The target is a ferritin-like domain-containing protein from a Marinimicrobia bacterium.

Target sequence: MSNTNAPTVYTAADATGDYRDMLLRLMTRQLYAETATAEVFGRSIGVAPTWREKHLAAEFALEEAQHSQILCNLLTDLGEDPENLIANRPPAASFWSVDLDN

Starting minibinder sequence: SPNFDYDNLDFDDPDVQEVIEAMIDDEGDGDEEKKEELRDLVKKLAELYKKKGPELAAPLKKMAEVDDDPKAVLYQFFKIMVKLMEIKGLAQ

This is the structural model for those sequences.
């Protein structure tokens, strides 16, 4: 079969085999990163020095949470359970502790 | 296999610069003034890295344990760091 339009693995819903496993790994890692990042920005609200910076931190946290929701929807389409994935997020994904004052 | 020495990250490395420019292009979203602010923040991050390289490398190494794409890990690190610097008021 010479199909120069090899479209069978271009959508998440059509992915199978090794390609599907790769997509699941990449998307799950990204979900972990984005949920952990949203938490960091959320925690930053309290330490932000002014109302403007508190507002910015909340805005960044919301942006990351929205990206997480998109990934949750895509993972659901692939037959995963994003709530369960997040509940089993590796402890390493909660590692952000950065002091920028020094 | 990782391409980067996270404890001694070389901000002049062309591969590192490629990631920095990709992050700046994405976060600037066509706003040249915003891109310049981001470039200034990256310069400050490079200086901070000289003082606190090992402390900054610790979360980066942990990200690399769960993601085997070293450029993606570094991209996310730069994005988070410049946004934290904005939140802490270091974008002065």
């Amino acid at each position: 079969m010479s199909n120069t339009n090899a479209p069978t693995v271009y959508t998440a819903a059509d992915a199978t085999g090794d390609y599907r496993d790769m997509l699941l790994r990449l998307m799950t890692r990204q979900l972990y990163a984005e949920t952990a990042t949203a938490e960091v920005f959320g925690r930053s609200i309290g330490v932000a020095p002014t109302w403007r910076e508190k507002h910015l931190a909340a805005e960044f946290a919301l942006e990351e949470a929205q990206h997480s929701q998109i990934l949750c929807n895509l993972l659901t389409d692939l037959g995963e359970d994003p709530e369960n994935l997040i509940a089993n997020r590796p402890p390493a994904a909660s590692f952000w502790s950065v002091d920028l004052d020094n | 296999s990782p391409n980067f020495d996270y404890d001694n990250l070389d901000f002049d490395d062309p591969d590192v610069q490629e990631v920095i420019e990709a992050m700046i292009d994405d976060e600037g979203d066509g706003d040249e003034e915003k891109k310049e602010e981001l470039r200034d923040l990256v310069k400050k991050l490079a200086e901070l890295y000289k003082k606190k390289g090992p402390e900054l490398a610790a979360p980066l190494k942990k990200m690399a344990e769960v993601d085997d794409d070293p450029k993606a890990v570094l991209y996310q690190f730069f994005k988070i760091m410049v946004k934290l610097m904005e939140i802490k008021g270091l974008a002065q």

All structures and outcomes here come from a prediction model and may not match real binding.

## Variant 1

The binder changes are G28A, K51E and E86K. G28 and K51 have no lasting target contact, while E86 grazes target E53, L56 and F60. Predicted binding stays about the same, so the starting design remains the incumbent, the best design so far. K86 rests against target L56, and the other two positions stay out of contact.

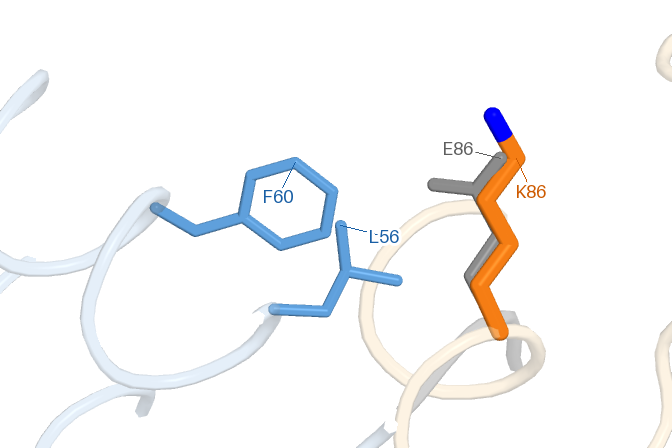
E86K near target L56 and F60, with the old side chain gray, the new one orange and target residues blue. Here and below, any dashes link polar atoms that lie close in one sampled model; some don't hold up in repeat predictions, and the text doesn't count them.

## Variant 2

Consider P59Q, K62A and L84E. P59 lies against target F95 and W96, K62 against F95, and L84 against V40 and F41. Together the changes greatly improve predicted binding, making this the incumbent.

Q59 keeps the aromatic contacts, adds target V98 and hydrogen-bonds to the S97 backbone. E84 keeps its packing and hydrogen-bonds to target S44, while A62 only brushes the target. Glutamine and glutamate can pack with their stems and bond with their tips, which may explain the gain, though no change is tested alone.

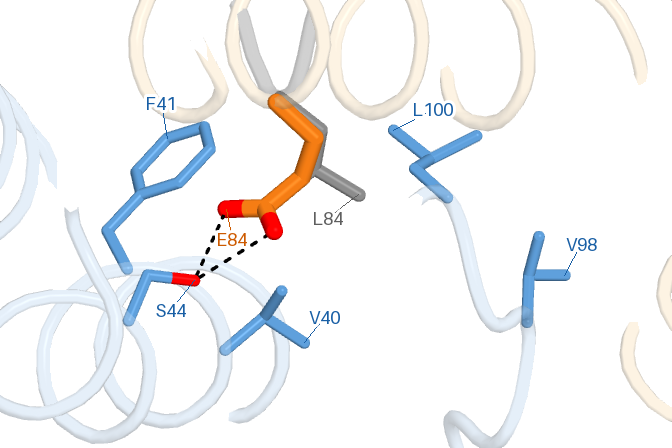
L84E with target V40, F41 and S44.

## Variant 3

Next come K51R, F77I and I87P. K51 grazes target N102, F77 meets W96, and I87 nestles among F41, S44, A48, A57 and F60. For predicted binding, the set is very harmful, and the model cannot place the binder reliably. Proline probably disrupts the binder's third helix, and losing the F77 ring may add to the damage.

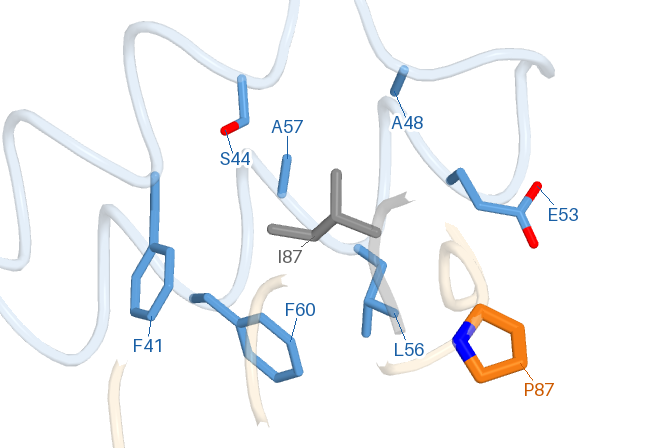
I87P overlaid on the earlier pose, near target F41, A57 and F60.

## Variant 4

This variant carries K51R, A62R and E84W. K51 and A62 touch the target lightly, whereas E84 packs on target V40 and F41 and bonds to S44. Against the incumbent, it is a much weaker predicted binder. R62 reaches target F95 and R51 makes no stable contact. W84 trades the glutamate's contacts for target L100, suggesting that its ring fits the original site poorly.

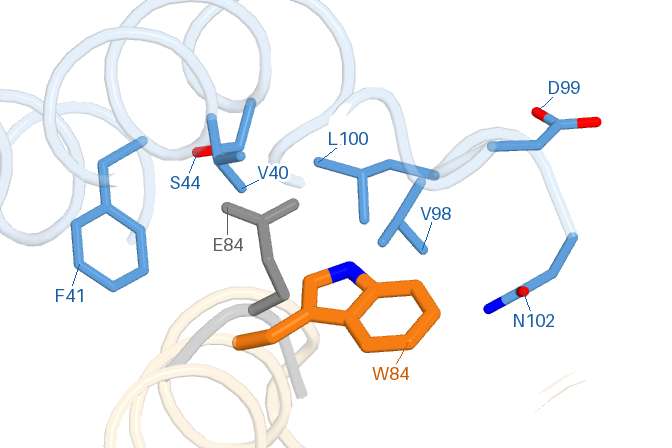
E84W with target V40, F41, S44 and L100.

## Variant 5

Binder L56 touches target V98, D68 forms a salt bridge with R29, and I87 sits by F41 and F60. With L56E, D68E and I87L, the modelled hold loosens sharply, leaving no trustworthy pose. Charge at a hydrophobic contact, a longer acid or leucine's different branching could each be responsible.

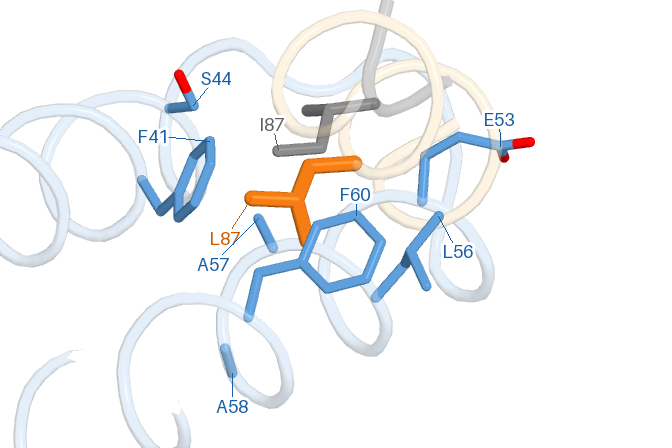
I87L overlaid on the earlier pose, near target F41, A57 and F60.

## Variant 6

Let's turn to Q59K, M81L and L90A. Q59 packs and bonds along target F95 to V98, M81 touches W96 and V98, and L90 skims L100. These changes badly hurt predicted binding, and the binder's position becomes uncertain. All three residues face one target loop, whose fit may depend on glutamine's amide and methionine's reach.

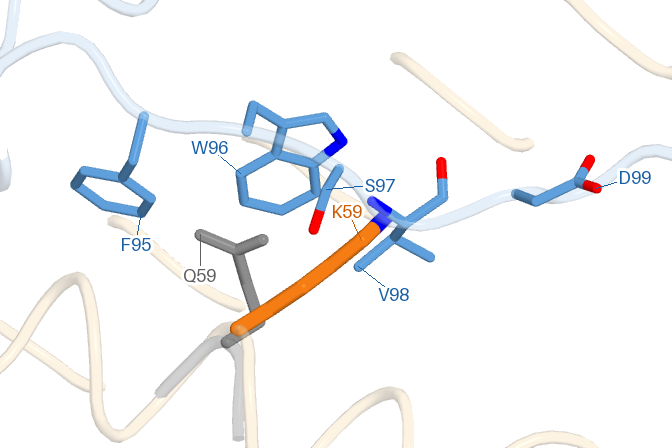
Q59K overlaid on the earlier pose, beside target F95 to D99.

## Variant 7

Consider M63L, D69N and M85L. M63 leans on target F95, while D69 and M85 just reach R29 and L100. Predicted binding is far worse. None of the new residues holds a contact, although binder A62 gains target F95, E84 gains L100, and Q59 bonds to the W96 backbone. Leucine may be too short at 63, but the contacts hardly explain so large a drop.

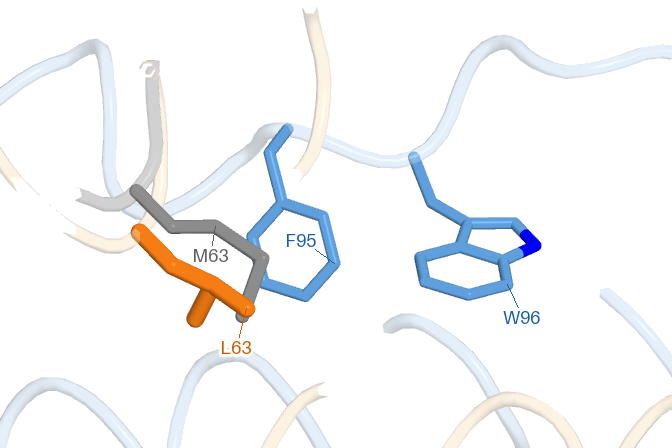
M63L with target F95 and W96.

## Variant 8

Here M63I alters a contact with target F95, and E84L replaces the partner of V40, F41 and S44. The pair is harmful to predicted binding. I63 meets target W96 instead, and L84 touches V40, F41 and W96 but cannot hydrogen-bond to S44. The added hydrophobic contact apparently does not make up for what is lost.

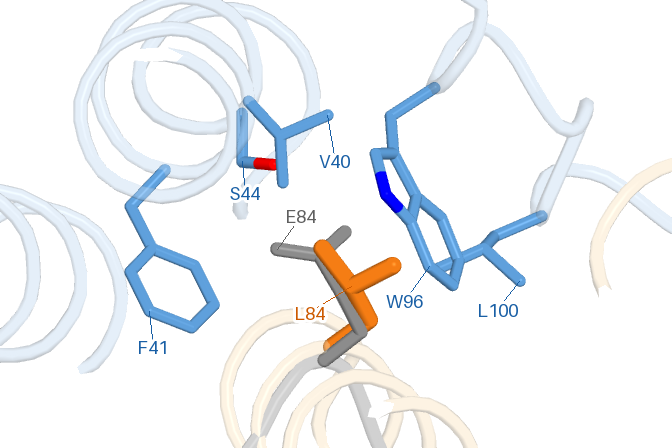
E84L with target V40, F41, S44 and W96.

## Variant 9

The changes are A58K, Q76N and E86M. A58 is out of contact, Q76 hydrogen-bonds to target T37, and E86 grazes E53, L56 and F60. This variant is a stronger predicted binder and becomes the incumbent.

M86 settles against target F60, while N76 gives up the bond and K58 stays free. Elsewhere, binder M63 gains target W96 and K88 gains V47. Methionine plausibly suits an aromatic neighbor better than glutamate does, though the credit cannot be separated.

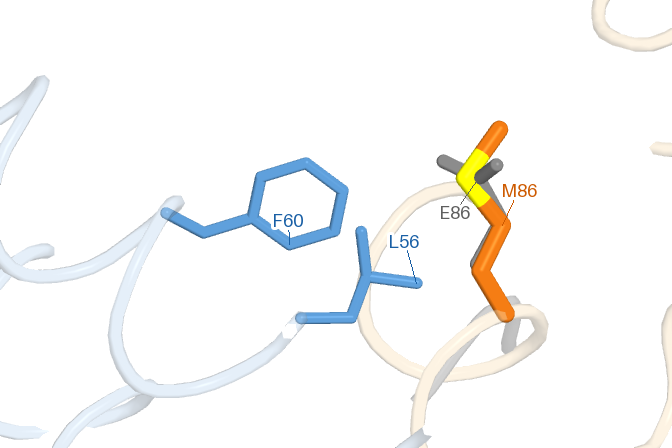
E86M with target L56 and F60.

## Variant 10

Q59 bonds to the backbone of target S97, and M63 rests on W96. With Q59T and M63S, the predicted hold loosens. T59 packs against target W96 and V98 without the bond, and S63 loses contact. Both side chains are probably too short to do their predecessors' jobs.

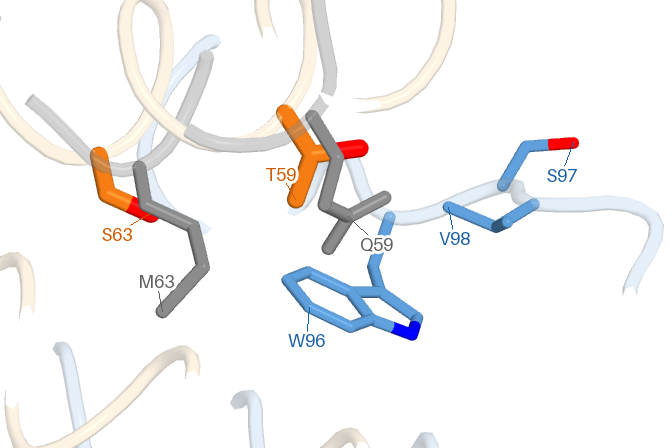
Q59T and M63S with target W96, S97 and V98.

## Variant 11

Now take D67E, D68N and I87L. D67 grazes target R29, D68 pairs with its charge, and I87 lies among F41, A57 and F60. The changes severely hurt predicted binding, and no dependable pose emerges. Neutral asparagine cannot form a salt bridge, and leucine at 87 again falls under suspicion.

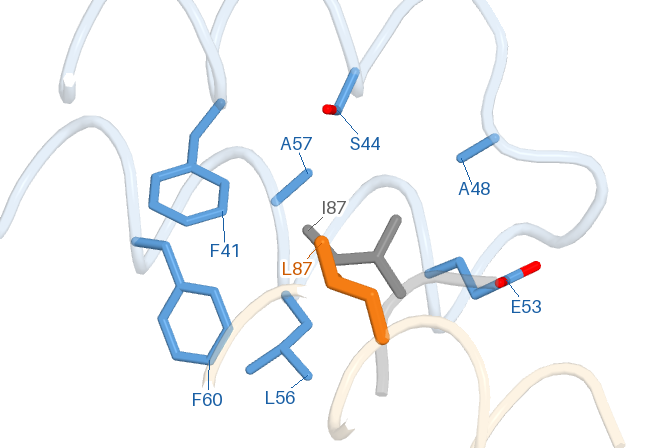
I87L with target F41, S44, A57 and F60.

## Variant 12

Consider M85K and I87L. M85 only skims target L100, whereas I87 fills the site by F41 and F60. Predicted binding worsens greatly, again without a reliable pose. I87L has now accompanied this result with three different sets of changes, which suggests that the site needs isoleucine's shape as well as its hydrophobicity.

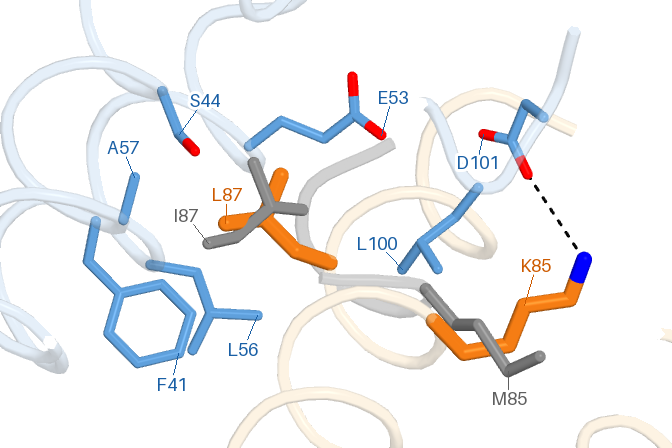
I87L and M85K with target F41, A57 and L100.

## Variant 13

D26E and D40S alter the binder's first and second helices at positions with no lasting target contact. The pair is beneficial to predicted binding and joins the incumbent.

Neither new residue touches the target. Elsewhere, binder K52 bonds to the backbone of target N102, Q59 packs on F95 and D67 on R29, while M63 loses W96 and I87 loses A48. The effect seems indirect, and the contacts do not reveal its cause.

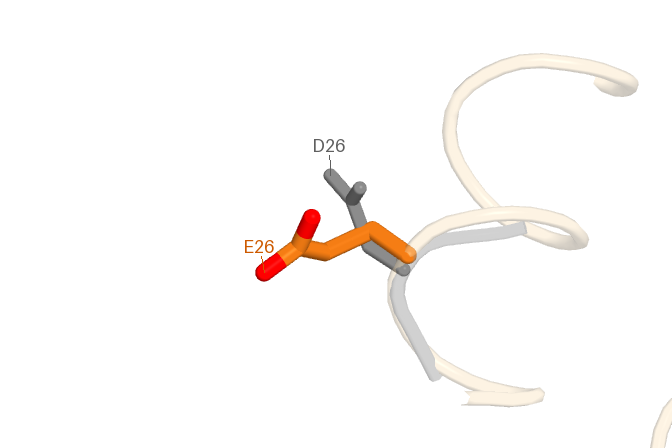
D26E, with no target residue close enough to draw.

## Variant 14

This variant combines A62F, at a contact with target F95, and E84G, at the contact with V40, F41 and S44. It is a far weaker predicted binder than the incumbent. F62 still meets target F95, but G84 merely brushes F41 and L100. Glycine removes both packing and the side-chain bond, and may also destabilize the helix.

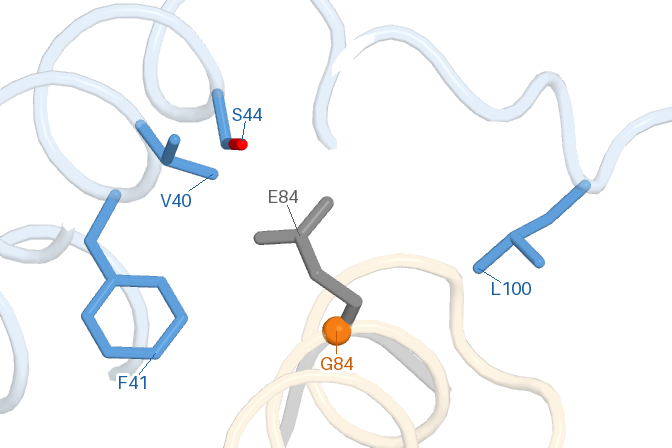
E84G with target V40, F41, S44 and L100.

## Variant 15

V66 touches target Y32, A92 and A93, E84 bonds to S44, and M86 rests on F60. With V66F, E84L and M86K, the computed hold loosens greatly. F66 trades target Y32 and A92 for P90 and a backbone bond to R29. L84 loses V40 and S44, and K86 moves to target L56. The bulky ring may shift the binder just as two useful contacts are removed.

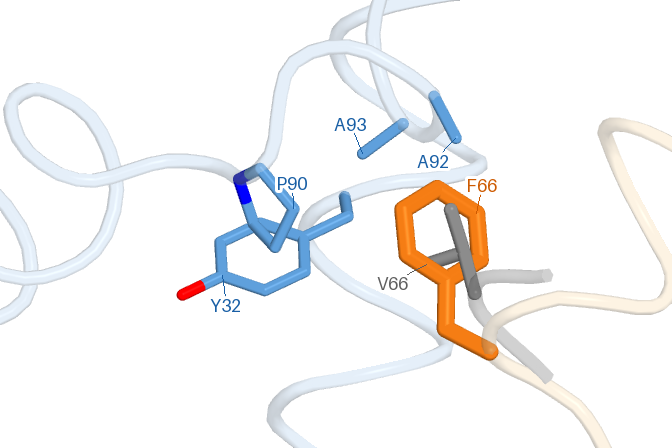
V66F with target Y32, P90, A92 and A93.

## Variant 16

Let's look at F77W and K83F. F77 touches target W96, while K83 lies across F41 and F60 and forms a salt bridge with E63. The pair badly hurts predicted binding, leaving the pose unresolved. Phenylalanine cannot replace lysine's charge, and tryptophan may crowd the neighboring target ring.

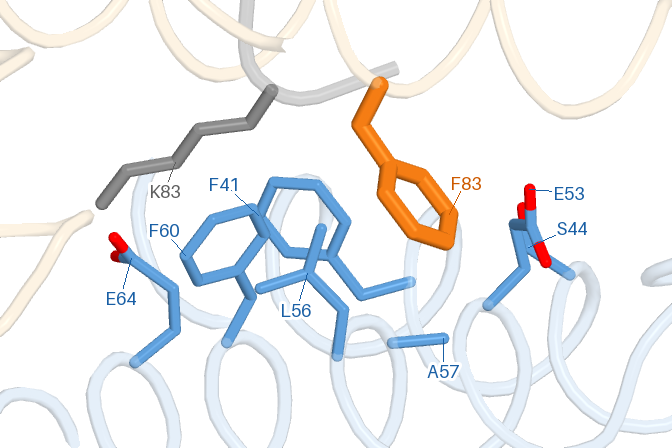
K83F with target F41, F60 and E64.

## Variant 17

Consider K58S and I80K. K58 grazes target F95, and I80 packs against T37 and W96. Predicted binding falls steeply. S58 brushes target W96, while K80 leaves it for V40 and F95, keeping T37. Binder Q59 loses its hold on F95, although E84 gains a bond to S97. A charge in this largely hydrophobic patch probably disturbs the target loop.

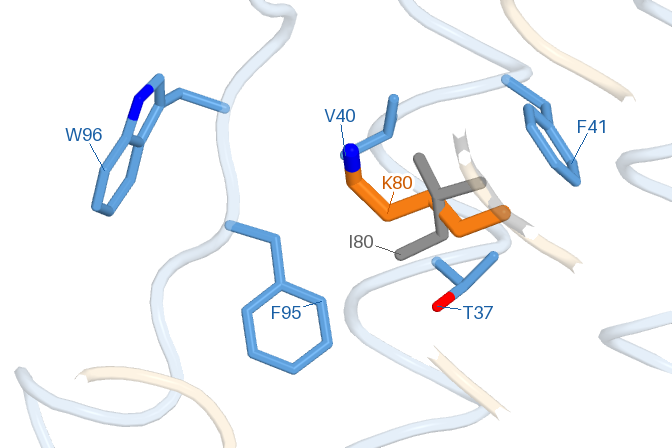
I80K with target T37, V40, F95 and W96.

## Variant 18

The changes are K79Y, K83E and M85L. The lysines form salt bridges with target E64 and E63 respectively, and M85 skims L100. The set is very harmful to predicted binding, with no convincing placement of the binder. Neither replacement can keep its salt bridge, and E83 likely repels the target's acids.

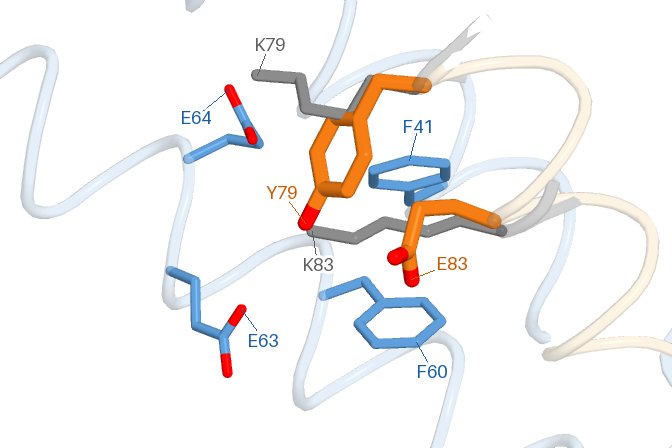
K83E and K79Y overlaid on the earlier pose, near target F60, E63 and E64.

## Variant 19

Q59M and E84L replace the residues that bond to the target F95 and S97 backbones and to S44. Against the incumbent, this variant is a much weaker predicted binder. M59 retains only target W96, and L84 packs on V40, F41 and L100. Neither side chain can make the old hydrogen bonds, suggesting that packing alone is not enough here.

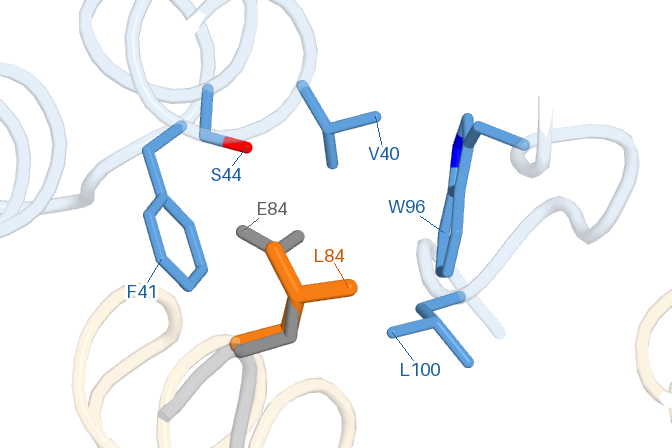
E84L with target V40, F41, S44 and L100.

## What the target wants

The best design is variant 13, which carries D26E, D40S, A58K, P59Q, K62A, Q76N, L84E and E86M and is predicted to bind far better than the start.

Final sequence: SPNFDYDNLDFDDPDVQEVIEAMIDEEGDGDEEKKEELRSLVKKLAELYKKKGPELAKQLKAMAEVDDDPKAVLYNFFKIMVKEMMIKGLAQ

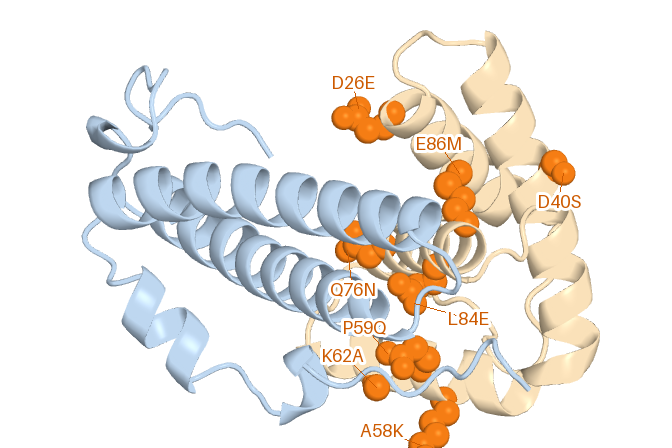
The final complex, with the target pale blue, the binder pale orange and side chains that differ from the start as orange spheres.

The predictions favor a hydrophobic center, although changes came in groups and individual roles are inferred. Binder I87 fits among target F41, A57 and F60, with M86 on F60. F77, I80 and M81 gather around target W96, and compact V66 suits Y32, A92 and A93.

Positions 59 and 84 favor side chains that both pack and hydrogen-bond: glutamine for the target's F95 to V98 loop and glutamate for S44. Complementary charges complete the interface, with binder K79, K83 and K88 facing target E64, E63 and D101, and binder D67 and D68 facing R29.

The predictions argue against leucine or proline at 87, lysine at 80, replacing Q59 or E84, adding aromatic bulk at 66 or 77, and removing the charges that form salt bridges.